The target was a heat-shock protein from the Thermaceae, possibly a single domain of it. Its site ran across a set of strands and their neighbouring loops, with a helix to one side.

Target sequence: MLEPLDRLETLRKLRELQRRLAELTYQLTGEEVAAWAPPVDVLEEEEAYVLLVDVPGVRPEDLELLEEGSVLTLAGVRHPLPGTYLQEERPYGVFRRTLHLPGPVEEGSAKATLRNGVLEIRLKKAPAKALPL

Starting nanobody, numbered sequentially like the target: QVQLVESGGGSVQAGGSLRLSCAASGSTSRINRMGWYRQAPGKQRELVAAINSSKIELYADFVKGRFTISRDNAKNTVYLQMNSLKPEDTAVYYCKAKDKGWFFGFSGDSYWGQGTQVTVSS

In silico complex, binder last:
């Protein structure tokens, strides 16, 4: 029977294949394929939505936010530290999260702060779009 | 090629304000993200604030609401309003622009300005 160490090595190889496939897909088609997605909490305040995104080890220059209506897209890349890895469990490479906000937001109001590996994103609520009178 | 020219640096007393400007020129049609980094002597260059073409703002934690980044897409110019300045804000401030590539760090080109000195005295 394969032992627990063999299973860990197999999982490591699977993640490496996923990263290589994403890189190859980009080289062949020019399309970015996400290798992982960060966990996200969404909080509601009286005048804002607040998102908390776990992105430890992601540099600010490797992050981007795109806002279109009530849809927020967080994308970026996490680079592994250079070195010889004896165990490799943390996902790295391109990540993406597309989130549908519970209500409308003021366009261009998103403000983000990266603190201790957590990206805090604040978006101002907007009034629901009024039907034509 | 993109050239970035910073302005607005200088000396100010603690609690004061400065407004930095960075104008991009040259092949600017693909620029998506612009922002400010700073470097104090003996320290690594660190992000202060960035803003993309959709005007979504990103701030470093140490900013704590004291600085505001803004952008004029028609002029390809980014501004940093710095209020409540502290002596620890003393550094050379560099403008950075990144073209559209895909905006992640391994496909787009980055451009840097020459830097502008900000000095905050007690």

All structures and binding effects described here came from computation rather than measurement. The starting nanobody, which served as the first lead, paired its CDR2 backbone with target Ala110 and Ala112, while its CDR3 laid aromatic rings against target Tyr26, Glu32, Ala75 and Val77.

The first mutant, with leucine in place of Trp102 in CDR3, was predicted to be tolerated. Tryptophan had rested against target Tyr26 and Glu32; leucine left Tyr26 but reached Glu64 and Ala75, apparently an even exchange. The lead kept tryptophan.

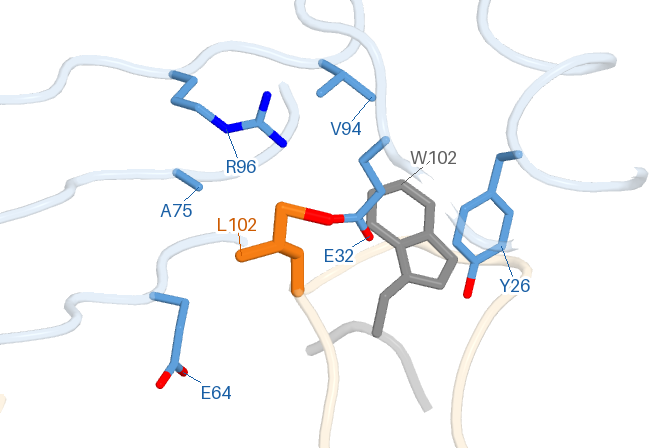
Leucine (orange) in place of Trp102 (gray), with target residues including Tyr26, Glu32, Glu64 and Ala75 in blue. Throughout, dashed lines are the polar contacts of just the one model drawn; the text counts only contacts that most of the models share.

Proline in place of Ile56 in CDR2 was predicted to be severely damaging. Isoleucine had nestled against target Leu65, Leu66, Glu67 and Ala110, whereas the mutant could not be placed reliably. Proline restricts the backbone and lacks an amide hydrogen, so it may have distorted the neighbouring strand pairing.

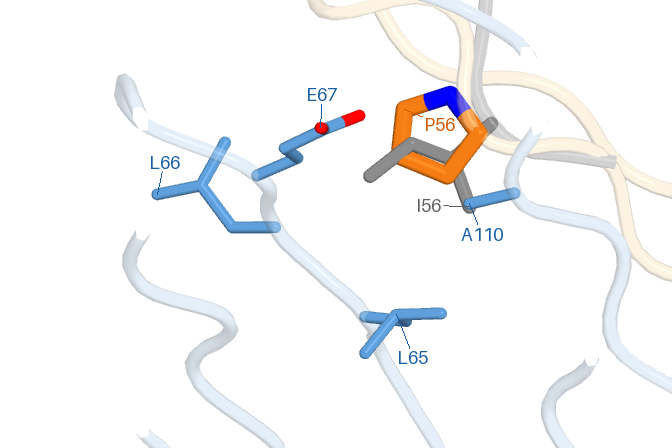
Proline in place of Ile56, with target Leu65, Leu66, Glu67 and Ala110.

Aspartate in place of Glu57, valine in place of Phe104 and asparagine in place of Ser107 were together predicted to weaken binding greatly. Glu57 had paired with the target backbone, Phe104 had touched target Glu32 and Ala75, and Ser107 had lacked a regular partner. No dependable arrangement emerged, and no single change could be blamed.

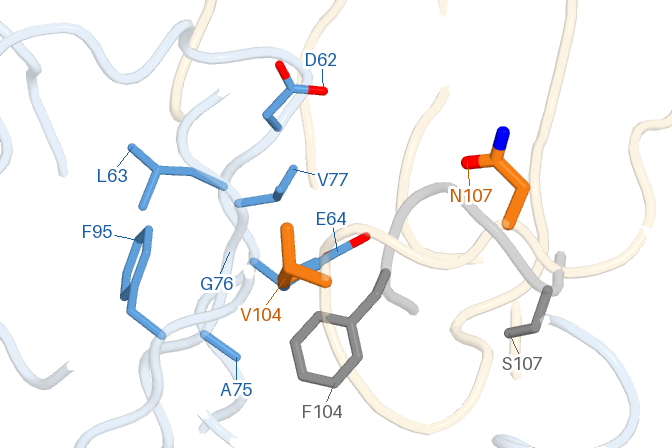
Valine in place of Phe104 and asparagine in place of Ser107, with target Glu64, Ala75 and Val77.

Leucine in place of Phe106 in CDR3 was predicted to strengthen binding, and this mutant became the current lead. Contact moved from target Val77 to Gly76, while binder Trp102 gained the helix residue Glu23 and binder Phe103 gained Tyr26. The smaller side chain perhaps let the loop settle differently.

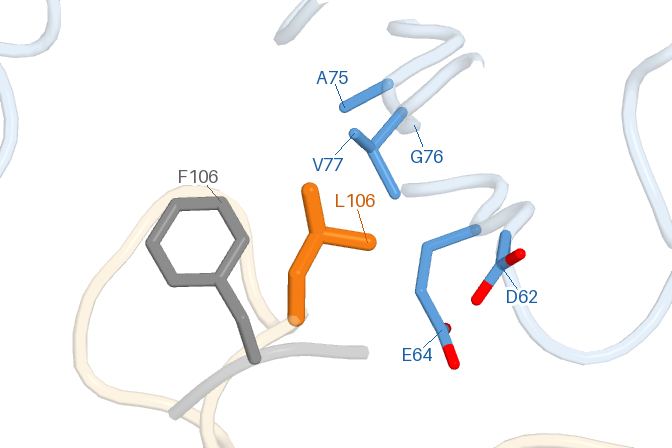
Leucine in place of Phe106, with target Gly76 and Val77, the old binder overlaid on the new pose.

Tryptophan in place of Tyr59 in CDR2 was predicted to be advantageous and was carried forward. Both residues made the same backbone hydrogen bonds to target Ala112 and Leu114. Binder Leu106 gained contact with target Ala75, but nothing at position 59 itself explained the improvement.

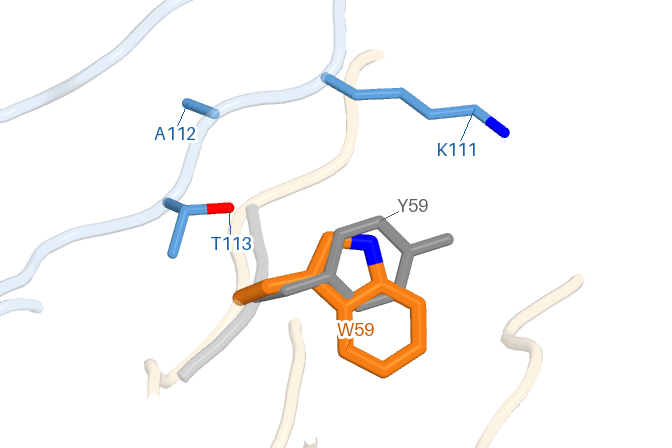
Tryptophan in place of Tyr59, with target Lys111, Ala112 and Thr113.

A mutant combining serine in place of Ile56, glutamine in place of Leu58 and tryptophan in place of Phe104 was predicted to be highly damaging, and its position on the target was uncertain. In the current lead, Ile56 covered target Leu65 and Leu66, Leu58 met Pro60 and Ala112, and Phe104 lay across Glu64, Leu66, Thr73 and Ala75. Making CDR2 more polar was a plausible cause, though the bulkier ring could also have contributed.

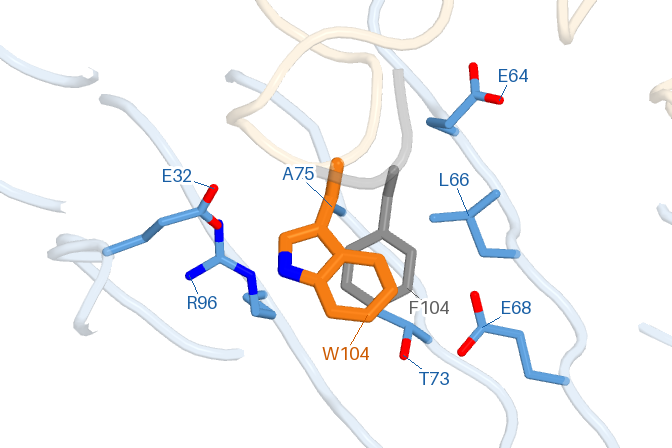
Tryptophan in place of Phe104, with target Glu64, Leu66, Thr73 and Ala75.

Glycine in place of Asn52, leucine in place of Ile56 and tryptophan in place of Phe103 were jointly predicted to weaken binding sharply. Glycine lost asparagine's hydrogen bonds to target Glu64 and the Leu65 backbone, and leucine retained only Leu65 and Ala110. Tryptophan exchanged target Ala75 and Arg96 for Val94. A new hydrogen bond from binder Tyr37 to target Glu61 apparently could not offset the losses.

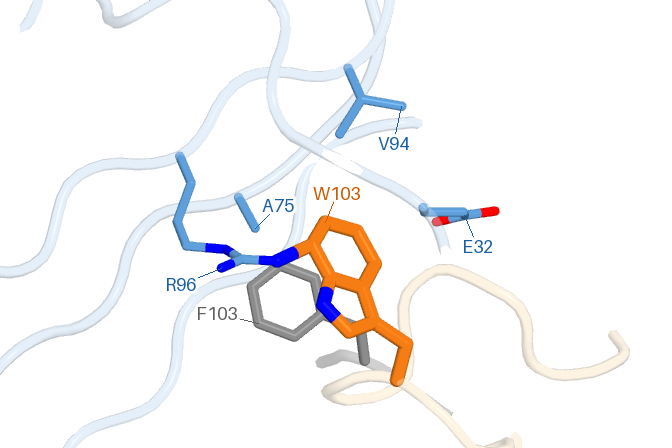
Tryptophan in place of Phe103, with target Glu32, Ala75, Val94 and Arg96.

With arginine in place of Ser107 in CDR3, predicted binding was essentially unchanged. Serine had grazed target Tyr26; arginine lay against it and formed a salt bridge with Glu32. Pairing charges carries a cost in displaced water, which may have cancelled the gain. The current lead stood.

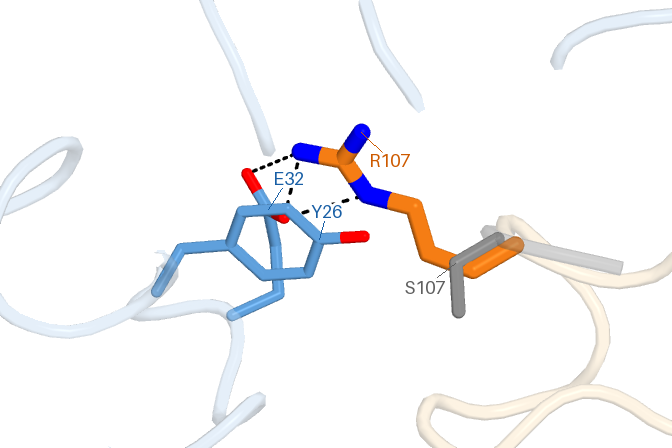
Arginine in place of Ser107, with target Tyr26 and Glu32.

Tryptophan in place of Asn52, tryptophan in place of Phe103 and arginine in place of Ser107 were together predicted to strengthen binding, and all entered the current lead. Trp52 gave up the hydrogen bond to target Leu65, kept the one to Glu64, and spread its ring over both residues. Trp103 held target Glu32 and Arg96 but released Ala75. Arg107 formed salt bridges with target Glu23 and Glu32, as binder Lys98 now did with Glu64. The benefit belonged to the combination.

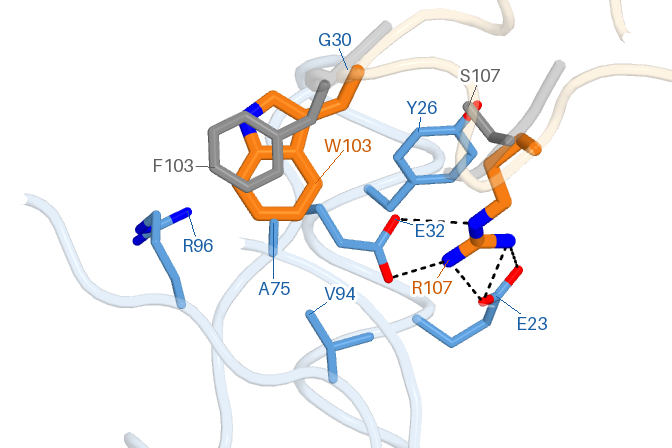
Tryptophan in place of Phe103 and arginine in place of Ser107, with target Glu23, Tyr26, Glu32 and Arg96.

Tyrosine in place of Arg33 in CDR1 was predicted to weaken binding. Arginine had donated hydrogen bonds to the backbone of target Pro60 and Leu63, whereas tyrosine only brushed Pro60 and Glu61. A rigid ring probably could not substitute for a flexible side chain with several donors, and arginine stayed.

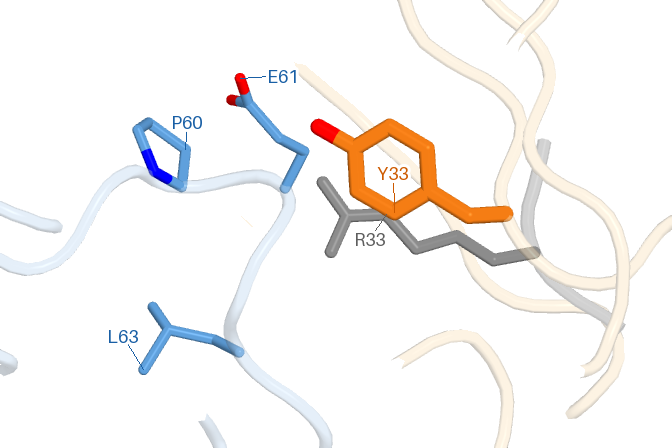
Tyrosine in place of Arg33, with target Pro60, Glu61 and Leu63.

Glycine in place of Arg107 was predicted to be tolerated, leaving the current lead as it was. The salt bridges to target Glu23 and Glu32 vanished, as did that between binder Lys98 and target Glu64. New contacts, including a hydrogen bond from binder Asn32 to Glu64, may have compensated.

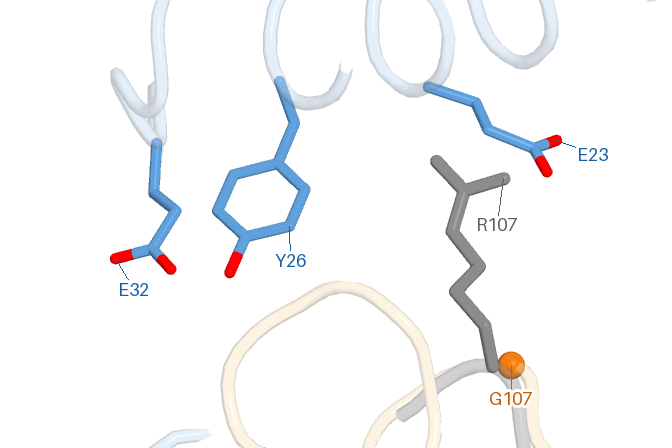
Glycine in place of Arg107, with target Glu23, Tyr26 and Glu32.

Methionine in place of Ile56 was predicted to be neutral and was not adopted. It preserved contact with target Leu65, Leu66 and Ala110 and extended to Glu67 and Gly108. A flexible hydrophobic chain seemed to suit this patch, although the extra reach brought no advantage.

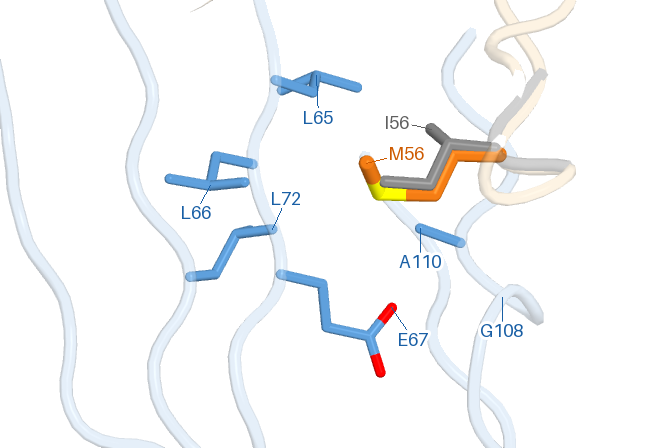
Methionine in place of Ile56, with target Leu65, Leu66, Glu67, Gly108 and Ala110.

Leucine in place of Gly105 in CDR3 was likewise predicted to be tolerated. Where glycine had skimmed target Glu64, leucine pressed against Glu64 and Ala75. However, binder Trp102, Trp103 and Phe104 each lost a partner, suggesting that packing was merely redistributed. Glycine remained.

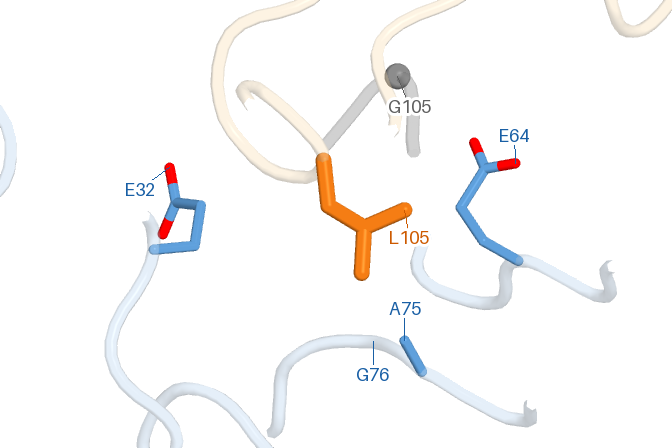
Leucine in place of Gly105, with target Glu64, Ala75 and Gly76.

Restoring phenylalanine in place of Trp103 made little predicted difference, and the current lead kept tryptophan. The smaller ring held target Arg96 but lost Glu32. With position 107 also indifferent, Trp52 seemed the likeliest source of the earlier joint gain, though it was never tested alone.

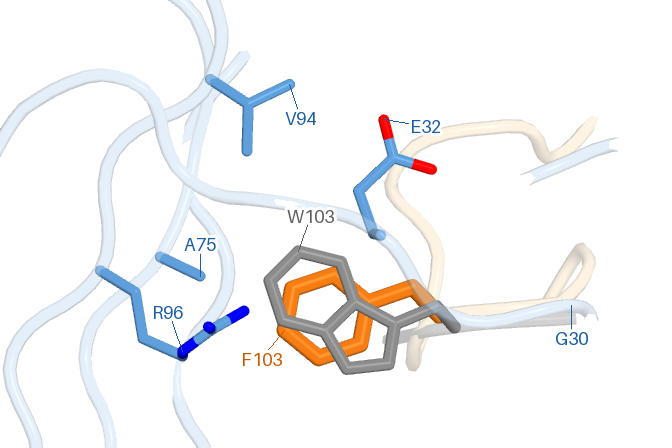
Phenylalanine in place of Trp103, with target Glu32 and Arg96.

Asparagine in place of Trp52, glutamate in place of Trp103 and leucine in place of Phe104 were collectively predicted to be damaging. Asparagine recovered its original hydrogen bonds without the ring's packing. Glutamate brought negative charge close to target Glu31, and leucine made only glancing contacts where phenylalanine had lain across the strands. Lost packing, repulsion or both could have been responsible.

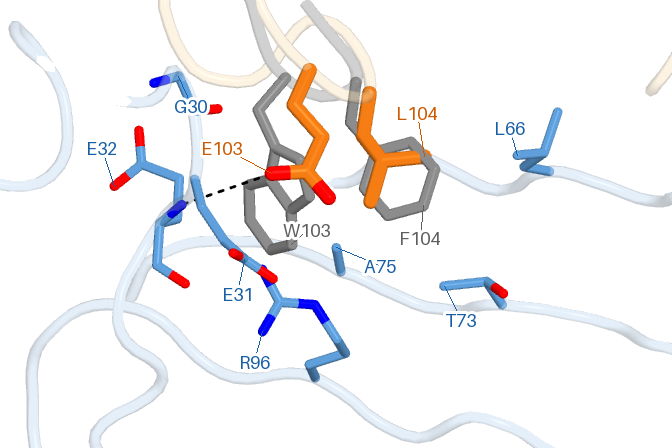
Glutamate in place of Trp103 and leucine in place of Phe104, with target Glu31, Glu32, Ala75 and Arg96.

Phenylalanine in place of Glu57 in CDR2 was predicted to weaken binding severely. It kept the backbone bonds to target Ala110 and Ala112 and the contact with Lys111, but binder Trp59 lost its bond to target Leu114, and binder Leu58 lost Leu63. Removing a negative charge beside Lys111 may also have mattered, although the contacts hardly explained so large a penalty.

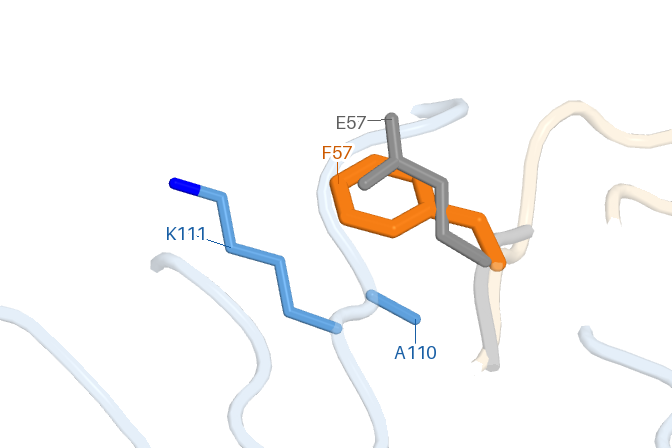
Phenylalanine in place of Glu57, with target Ala110 and Lys111.

Arginine in place of Leu58 in CDR2 was predicted to be very damaging. Leucine had sat among target Pro60, Leu63 and Ala112, and the mutant had no convincing bound position. This nonpolar recess probably could not accommodate a long, charged side chain.

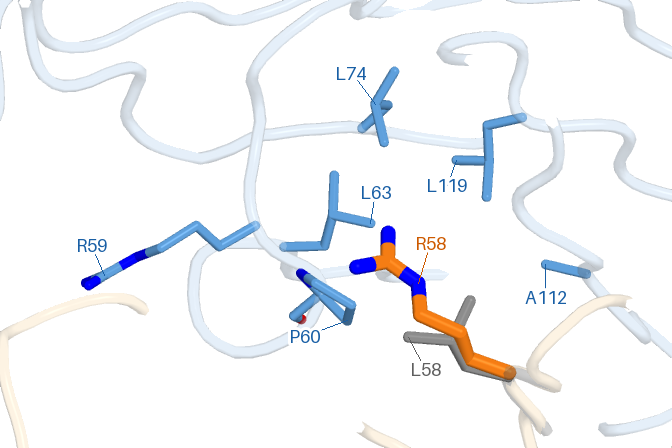
Arginine in place of Leu58, overlaid on the earlier design's pose, with target Pro60, Leu63 and Ala112.

Arginine in place of Phe104 was predicted to be tolerated and was not carried forward. It made only faint contact with target Glu64, Leu66 and Thr73, which phenylalanine had covered along with Ala75. The contacts did not explain this tolerance, though the nearby target glutamates may have suited a positive charge.

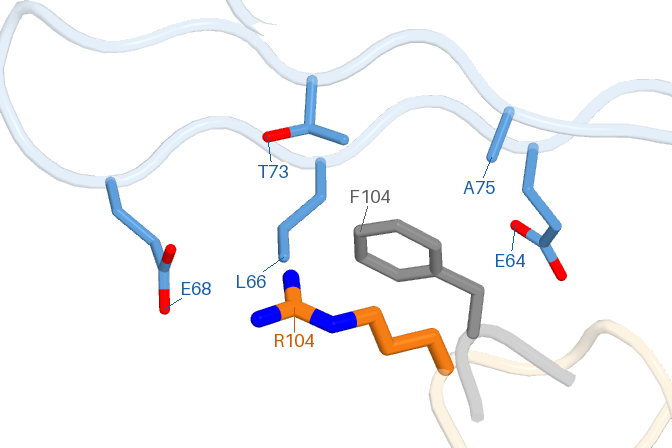
Arginine in place of Phe104, with target Glu64, Leu66, Glu68 and Thr73.

The best design overall therefore differed from the start by Trp52, Trp59, Trp103, Leu106 and Arg107. It was predicted to bind far more strongly, with a confidently modelled interface.

Final sequence: QVQLVESGGGSVQAGGSLRLSCAASGSTSRINRMGWYRQAPGKQRELVAAIWSSKIELWADFVKGRFTISRDNAKNTVYLQMNSLKPEDTAVYYCKAKDKGWWFGLRGDSYWGQGTQVTVSS

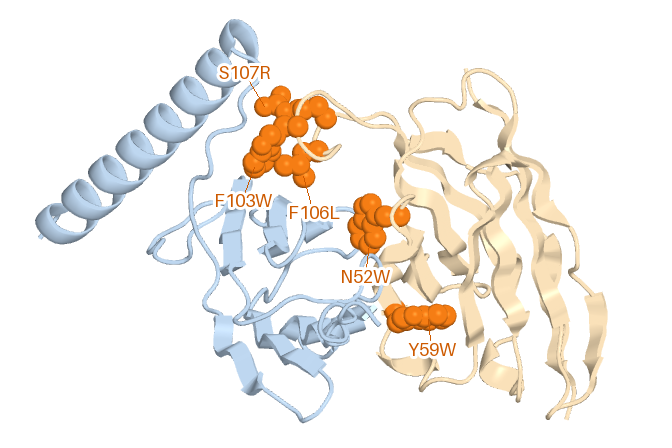
The final complex, with the target pale blue, the binder pale orange and the changed side chains as orange spheres.

For this target, the predictions favored a CDR2 whose backbone paired with target Ala110, Ala112 and Leu114. Around that pairing they favored isoleucine or methionine at binder position 56, glutamate at 57, leucine at 58, tryptophan at 59 and probably tryptophan at 52, over target Glu64 and Leu65. In CDR1 they preferred arginine at 33, donating hydrogen bonds to the target backbone. CDR3 was more forgiving: leucine was preferred to phenylalanine at 106, while positions 102 to 105 and 107 each accepted an alternative, and added salt bridges alone brought no predicted gain. The clearest changes to avoid were proline at 56, phenylalanine at 57, arginine at 58 and tyrosine at 33. Polar residues at 56 and 58, glycine at 52 and glutamate at 103 were also suspect, though tested only in combinations.